The target is the bacterial ribosomal silencing factor RsfS.

Target sequence: MYVIMTSRTLARKLAKVIVDHKGQDIVVLDFRKHSGFTDFFVICSGTSDRHVKAITDALDEELIKLKEKPIGREGYSLGHWSVLDYGNVVVHIFHALERKYYRLDQLWYDIPRISFKDITV

Starting minibinder sequence: MDKEEIKKLAEELKEVIRKLAEDKEISKEQKEIAKKLLKKLEESEEDVEEVVKEIQKSPDFRKLMLGPEGAKLPENVQEIIRIMREILRKANQ

This is the structural model for those sequences.
Amino acid sequence: MYVIMTSRTLARKLAKVIVDHKGQDIVVLDFRKHSGFTDFFVICSGTSDRHVKAITDALDEELIKLKEKPIGREGYSLGHWSVLDYGNVVVHIFHALERKYYRLDQLWYDIPRISFKDITV
Amino acid sequence: MDKEEIKKLAEELKEVIRKLAEDKEISKEQKEIAKKLLKKLEESEEDVEEVVKEIQKSPDFRKLMLGPEGAKLPENVQEIIRIMREILRKANQ
Repeated sequence: MYVIMTSRTLARKLAKVIVDHKGQDIVVLDFRKHSGFTDFFVICSGTSDRHVKAITDALDEELIKLKEKPIGREGYSLGHWSVLDYGNVVVHIFHALERKYYRLDQLWYDIPRISFKDITV
Repeated sequence: MDKEEIKKLAEELKEVIRKLAEDKEISKEQKEIAKKLLKKLEESEEDVEEVVKEIQKSPDFRKLMLGPEGAKLPENVQEIIRIMREILRKANQ
């Protein structure tokens, strides 16, 4: 039986996977004091549709090891904007061009951004 | 704390969701999700705080608000989330 981890620890582990797979422009938004729909967004960019898919695959493999079940999964096939929704953590993997179009960072400008000391981005 | 203010916010929330449900730029599936959310809110007069909590955690809401189709309407998404945050914040006062 696995120890149930906090949402902050899950977000950190997923951010580490993204860094290890060369994800770019990594942003972690801390919703814990600002909404009830999730605790964290982890947002990054890939440089191509293949890169977006590769990052998504790596995150899926990590979540399987952690025995985390998704609530939802969107956008994988085209590699433009992939979403992995695990309830308390939602991961957004953008093709870099799509990230500018959707302005997700600007939509959530009032949500604090956090960093993890053991993750160099 | 102020149940009258929460009631006003709930009506504002319903109006924004209704406008989203009528928007031509989102998918038919997302319009149906918006209509289901609106119906839940219309039935919730005395327990709107609990309904908002349930909606925010539901797969339907998450698909509507967090996926690529919902992000094409960022003003509506932002407004829905802002109102939900205010309802829950005032309920905790």

All structures and outcomes here were computed by a structure prediction model, so real binding may differ.

The first trial made the replacements R62I, L66M and I81V in the binder, and predicted affinity fell relative to the starting design, which remained the reference. R62 had formed a salt bridge with target D85 and hydrogen bonds to the target backbone at F37 and G87. L66 had rested against target F41 and V90, and I81 against target W108. The variant could not be placed reliably. Isoleucine cannot reproduce arginine's polar bonds, a plausible cause, though all three changes could have contributed.

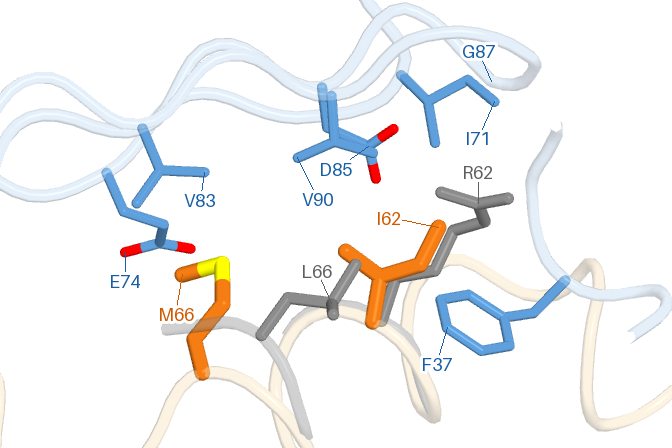
R62I and L66M overlaid on the reference pose near target F37, D85 and V90, with old side chains gray, new ones orange and target residues blue. Each close-up shows one of several predicted models, with close polar atoms joined by dashes; some don't hold up in repeat predictions, and the text doesn't count them.

With F61W, K63F and V77L, the binder was predicted to bind worse. K63 had lain against target E74, V77 had grazed target L107, and F61 had lacked a consistent partner. Putting phenylalanine in place of a positive side chain beside a glutamate may have hurt, but the new pose was too uncertain to tell.

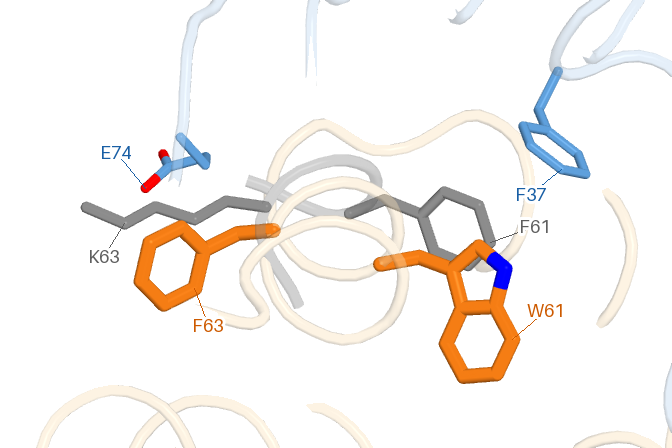
K63F and F61W beside target F37 and E74.

G67W, A71I and P74E together left predicted affinity about the same. A71 had sat against target W81, whereas the isoleucine only brushed target Y102. The new W67 and E74 made similarly faint contact with the target's E74 and Y101, respectively. Binder Q56 lost target F37, and binder K63 lost target E74. The extra bulk had found no firm seat, and the reference stayed.

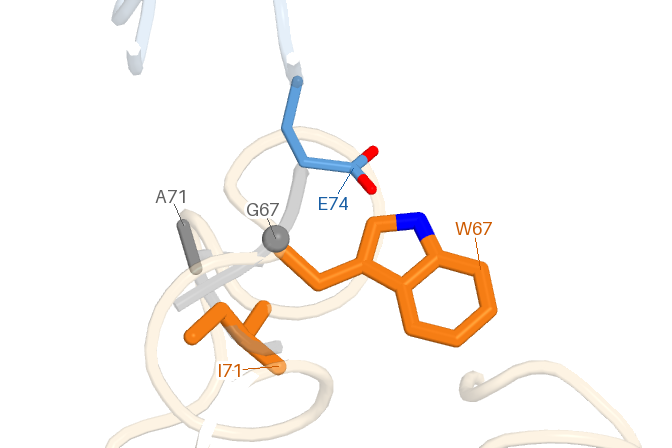
A71I and G67W near target E74, with the old binder overlaid on the new pose.

The next trial combined A71Y, I81T and R82Y, and predicted affinity rose. Where alanine had reached only target W81, Y71 also met Y102, L104 and L107 and hydrogen-bonded to W108. Tyrosine plausibly suited this patch by offering a broad ring to its hydrophobic residues along with a polar tip. T81 kept target W108 and added F37, while position 82, previously unengaged, now touched target W108 and hydrogen-bonded to D110. The credit could not be divided, and all three replacements entered the new reference.

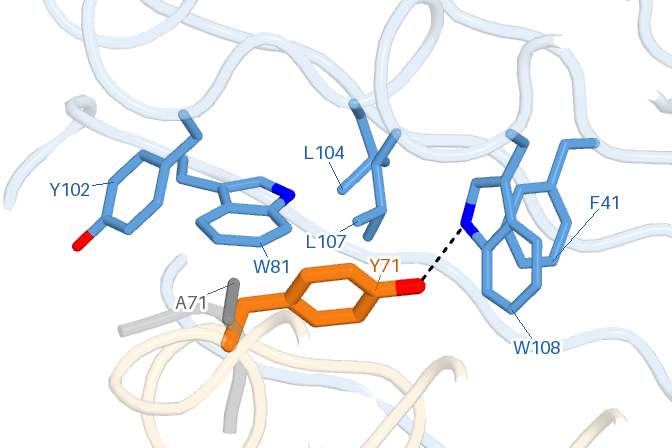
A71Y among target W81, Y102, L104, L107 and W108.

R62W alone made predicted affinity fall sharply. The arginine had touched target I71 while bonding to D85 and the backbone of F37 and G87; with tryptophan, no dependable pose emerged. Arginine carries a positive charge and can donate hydrogen bonds in several directions, which a rigid, neutral ring probably could not replace here.

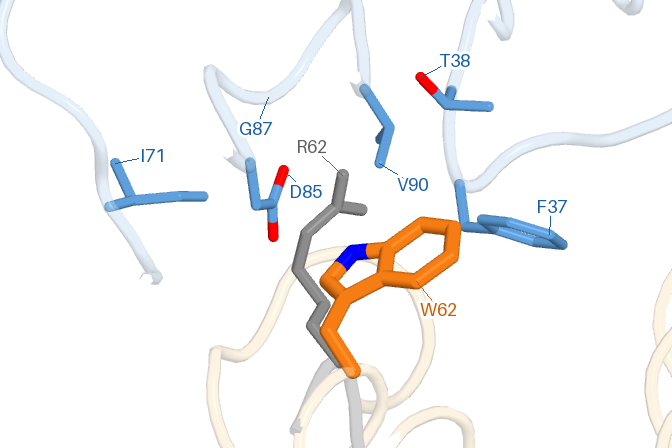
R62W overlaid on the reference pose near target F37, I71, D85 and G87.

A variant carrying Q56L, F61I and P68V was predicted to bind much worse. In the reference, Q56 had lain along target G36 and F37, F61 against target F37, and P68 against target W81. The new contacts could not be established. A polar amide, an aromatic ring and proline's backbone constraint had disappeared together, leaving the cause unresolved.

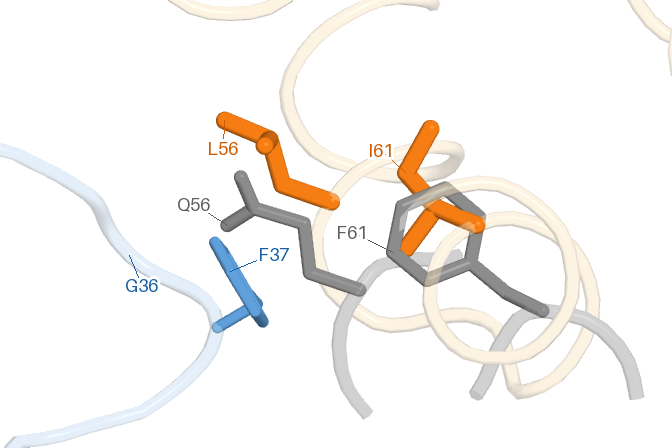
Q56L and F61I beside target G36 and F37.

Predicted affinity fell with Q56A, P68W and P74I. W68 still met target W81, and I74 traded target L107 for W81 and Y102, but A56 lost target G36 and only skimmed F37. The binder also shifted, separating its F61 from target F37 and its Y71 from target W81 and L104. Accommodating the larger side chains may have cost more useful contacts elsewhere.

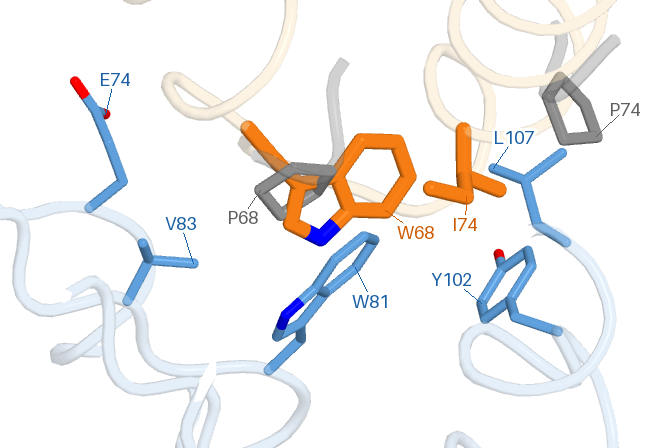
P68W and P74I near target W81, Y102 and L107.

After the single replacement R85N, predicted affinity rose substantially. The arginine had touched and hydrogen-bonded to target H34, whereas asparagine nestled against both H34 and S35. Elsewhere, binder R62 gained contact with target F37 as binder L66 lost it. A shorter, neutral side chain seemed to fit this target loop more comfortably, even without the hydrogen bond. This variant became the reference.

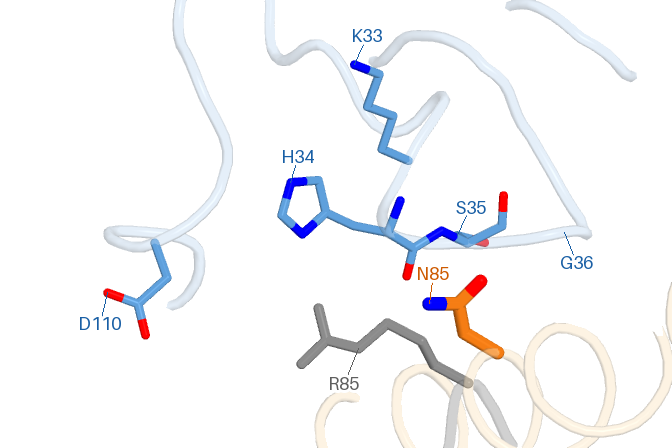
R85N near target H34, S35 and D110.

R62Y, G67E and Q78W came next, and the design was predicted to bind far worse. Besides R62's polar network, the replacements removed the Q78 amide, which had hydrogen-bonded to the backbone of target L107 and touched W108. They also put a charge where G67 had grazed target W81. No trustworthy pose remained to show which change mattered most.

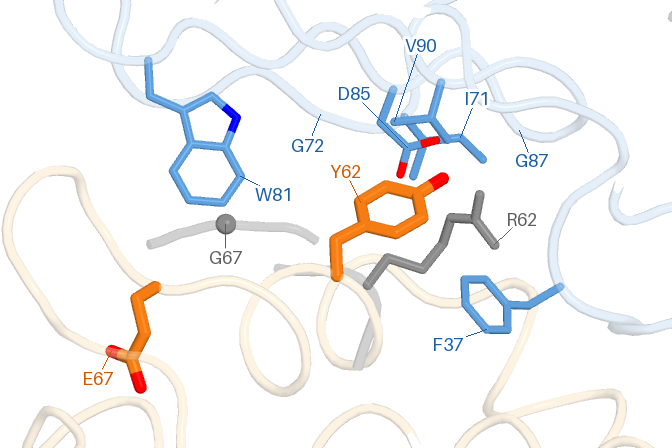
R62Y and G67E overlaid on the reference pose near target F37, W81, D85 and G87.

Pairing P59I with P68Y brought a large fall in predicted affinity. P68 had rested on target W81, but the tyrosine lay against E74 instead, and I59 scarcely reached target I71. Binder E69 picked up target G75, L78 and H80, while binder Q56 and R62 lost their close fit against target F37. The added contacts apparently did not compensate, and removing two prolines may also have altered the local backbone.

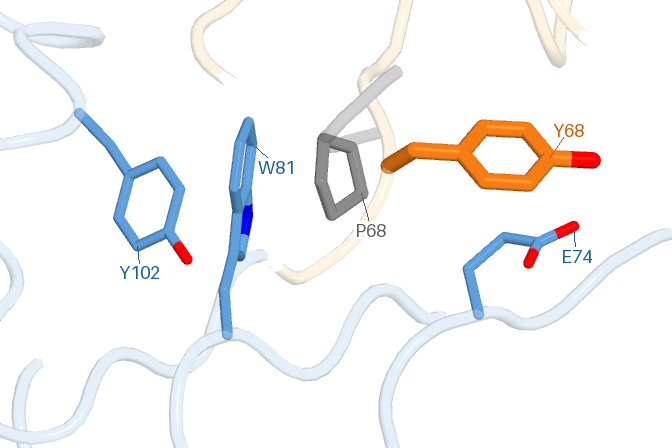
P68Y near target E74, W81 and Y102.

With only P74S changed, the binder was predicted to bind much worse. Proline had leaned on target L107, while serine found no lasting partner. Farther away, binder R62 lost its snug fit against target F37 and I71. The proline ring may therefore have supplied both a hydrophobic contact and a stiffness that helped position the rest of the interface.

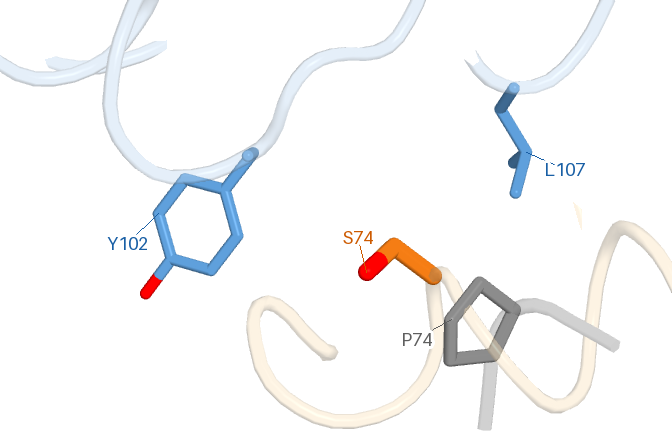
P74S beside target Y102 and L107.

Predicted affinity fell steeply when R62K, Y71S and N85R were combined. Lysine kept the charge that had paired with target D85, but not arginine's flat array of hydrogen bond donors. Serine lacked the ring that had covered target W81, L104 and L107, and N85R reversed the earlier gain beside target H34. Each was a plausible liability, but the variant's placement was too uncertain to interpret.

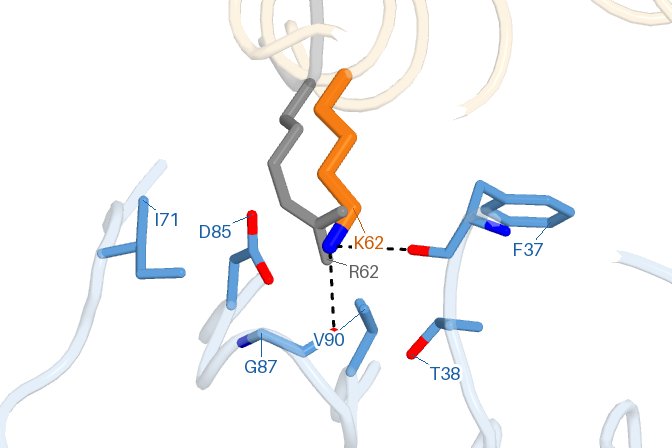
R62K near target F37, I71, D85 and G87.

The trial of Q56I and Y71F gave a design predicted to bind far worse. Y71 had contacted target W81, L104 and L107 and hydrogen-bonded to W108; phenylalanine merely brushed W81. I56 kept target F37 but not G36, and binder Y82 lost target W108 and I111. Since phenylalanine is tyrosine without the hydroxyl, that group may have held the ring in place, although Q56I could share the blame.

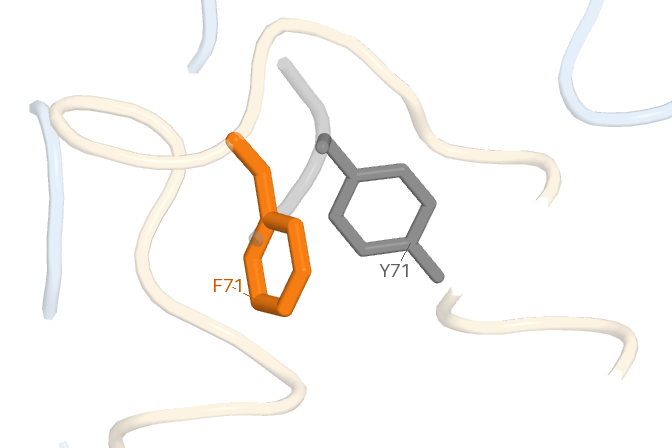
Y71F, with the old binder overlaid on the new pose.

For K63R, P68N and Y82I, predicted affinity fell a long way. K63 had met target E74, P68 target W81, and Y82 target W108 and I111, but the variant had no reliable pose. K63R preserved charge, so the loss of the rings beside the target's tryptophans was a tempting explanation, though this trial could not isolate it.

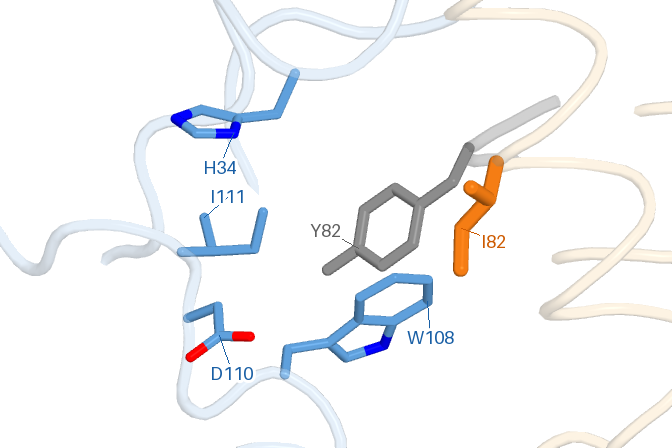
Y82I overlaid on the reference pose near target W108, D110 and I111.

With S58I and N85S, the binder was predicted to bind better. Asparagine had rested against target H34 and S35, whereas serine hydrogen-bonded to the backbone of both, perhaps because its short side chain put a hydroxyl at a suitable distance. Binder M84 also gained target F37. Position 58 had no persistent target contact before or after, though an indirect contribution remained possible. Both replacements were carried into the reference.

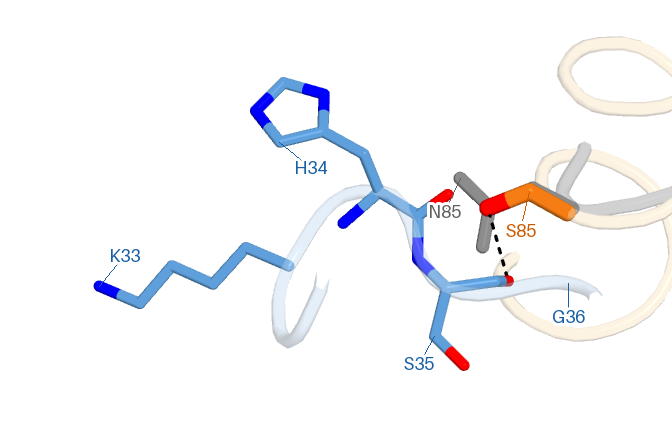
N85S beside target K33, H34, S35 and G36.

L73Y together with S85N left predicted affinity essentially unchanged. Neither leucine nor tyrosine at binder position 73 engaged the target consistently. Asparagine gave up serine's bonds but touched target H34 and S35 and bonded to the backbone of K33. This suggested that the loop could accept either small polar residue, and cautioned against crediting serine alone for the preceding gain. The reference was kept.

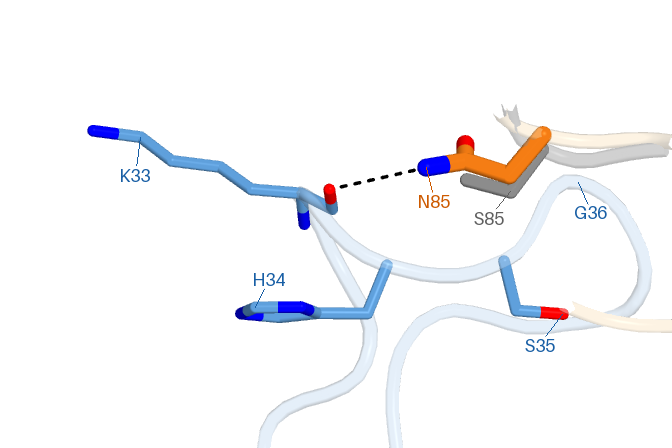
S85N beside target K33, H34, S35 and G36.

On its own, G67S made predicted affinity fall. Glycine had lightly touched target E74, W81 and V83, and serine retained only the first two. Binder M84 lost target F37, although binder L66 and V77 gained contacts. These mixed changes did not clearly explain the result; the binder's loop may have needed glycine's backbone freedom.

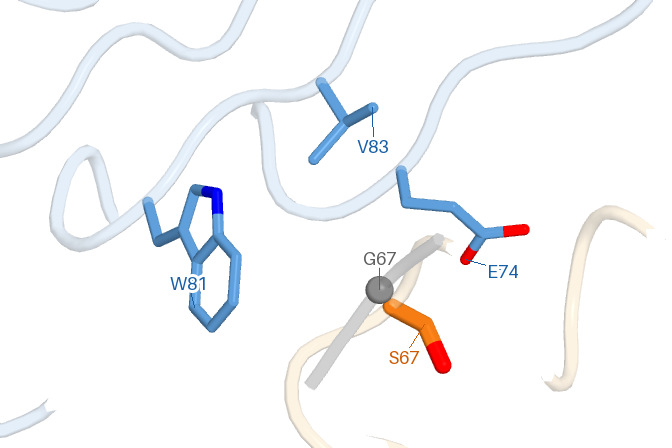
G67S near target E74, W81 and V83.

Combining G67S with S85N gave a binder predicted to bind worse than the reference. S67 now sat against target E74, and N85 bonded to the target backbone at K33 and S35 instead of H34 and S35. Binder M84 again lost target F37. The resemblance to the preceding trial pointed to G67S as the likelier cause.

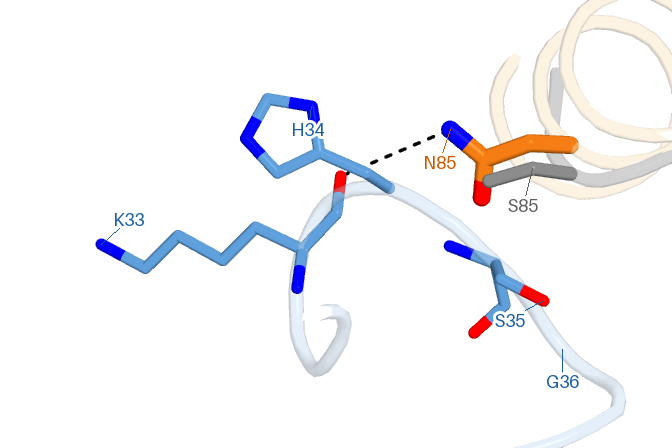
S85N alongside the target stretch from K33 to G36.

With K63A and P68Y, predicted affinity fell greatly. Alanine gave up lysine's contact with target E74, while Y68 kept E74 but exchanged target W81 for V83. Binder Y71 lost target W81 and L104, and binder M65 lost target F37. As in the trial containing P68W, a large ring at position 68 may have displaced Y71, though neither replacement was tested alone.

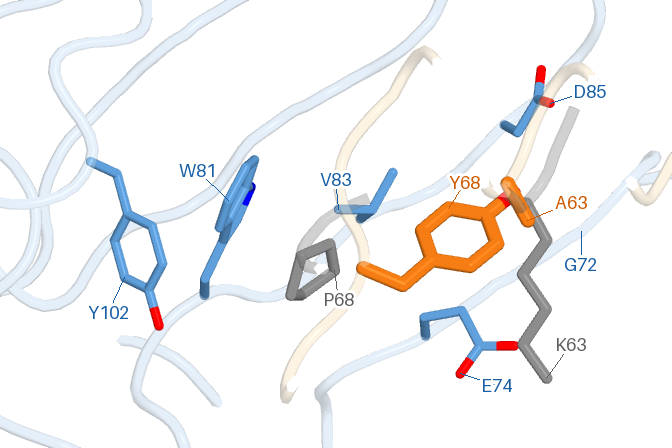
P68Y and K63A near target E74, W81 and V83.

The best design overall carried S58I, A71Y, I81T, R82Y and R85S relative to the start. It was predicted to bind far better than the starting design, with a confidently modelled interface.

Final sequence: MDKEEIKKLAEELKEVIRKLAEDKEISKEQKEIAKKLLKKLEESEEDVEEVVKEIQKIPDFRKLMLGPEGYKLPENVQEITYIMSEILRKANQ

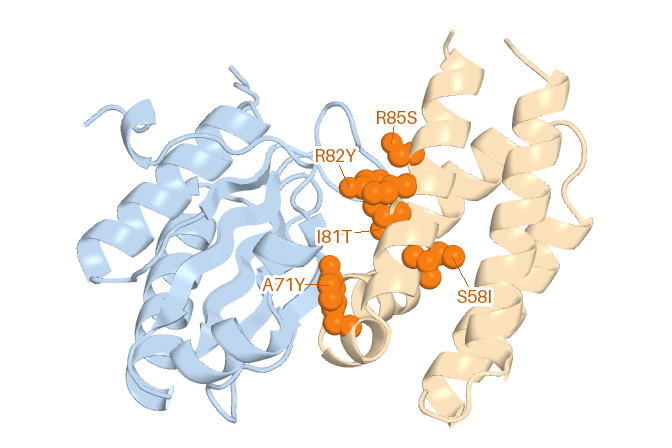
The final complex, with the target pale blue, the binder pale orange and side chains that differ from the start shown as orange spheres.

Taken together, the predictions favored arginine at binder position 62, pairing with target D85 and bonding to the backbone of F37 and G87. On the hydrophobic patch formed by target W81, Y102, L104, L107 and W108, they favored tyrosine at binder position 71, offering both ring and hydroxyl, supported by compact prolines at 68 and 74, the Q78 amide, and T81 and Y82. Binder position 85 did best with a short, neutral polar side chain, serine or asparagine, against target H34 and S35. Binder Q56, F61, M65 and M84 surrounded target F37, while binder L66 met target F41 and the positive K63 lay beside target E74.

The clearest things to avoid in the binder, each tested alone, were tryptophan at 62, serine at 67 or 74, and arginine at 85. Other replacements of R62, and any replacement of P68 or Y71, also accompanied lower predicted affinity, though always alongside other changes. Added bulk was favored where it extended the existing interface, and disfavored where the established contacts of Y71 or those around target F37 came apart.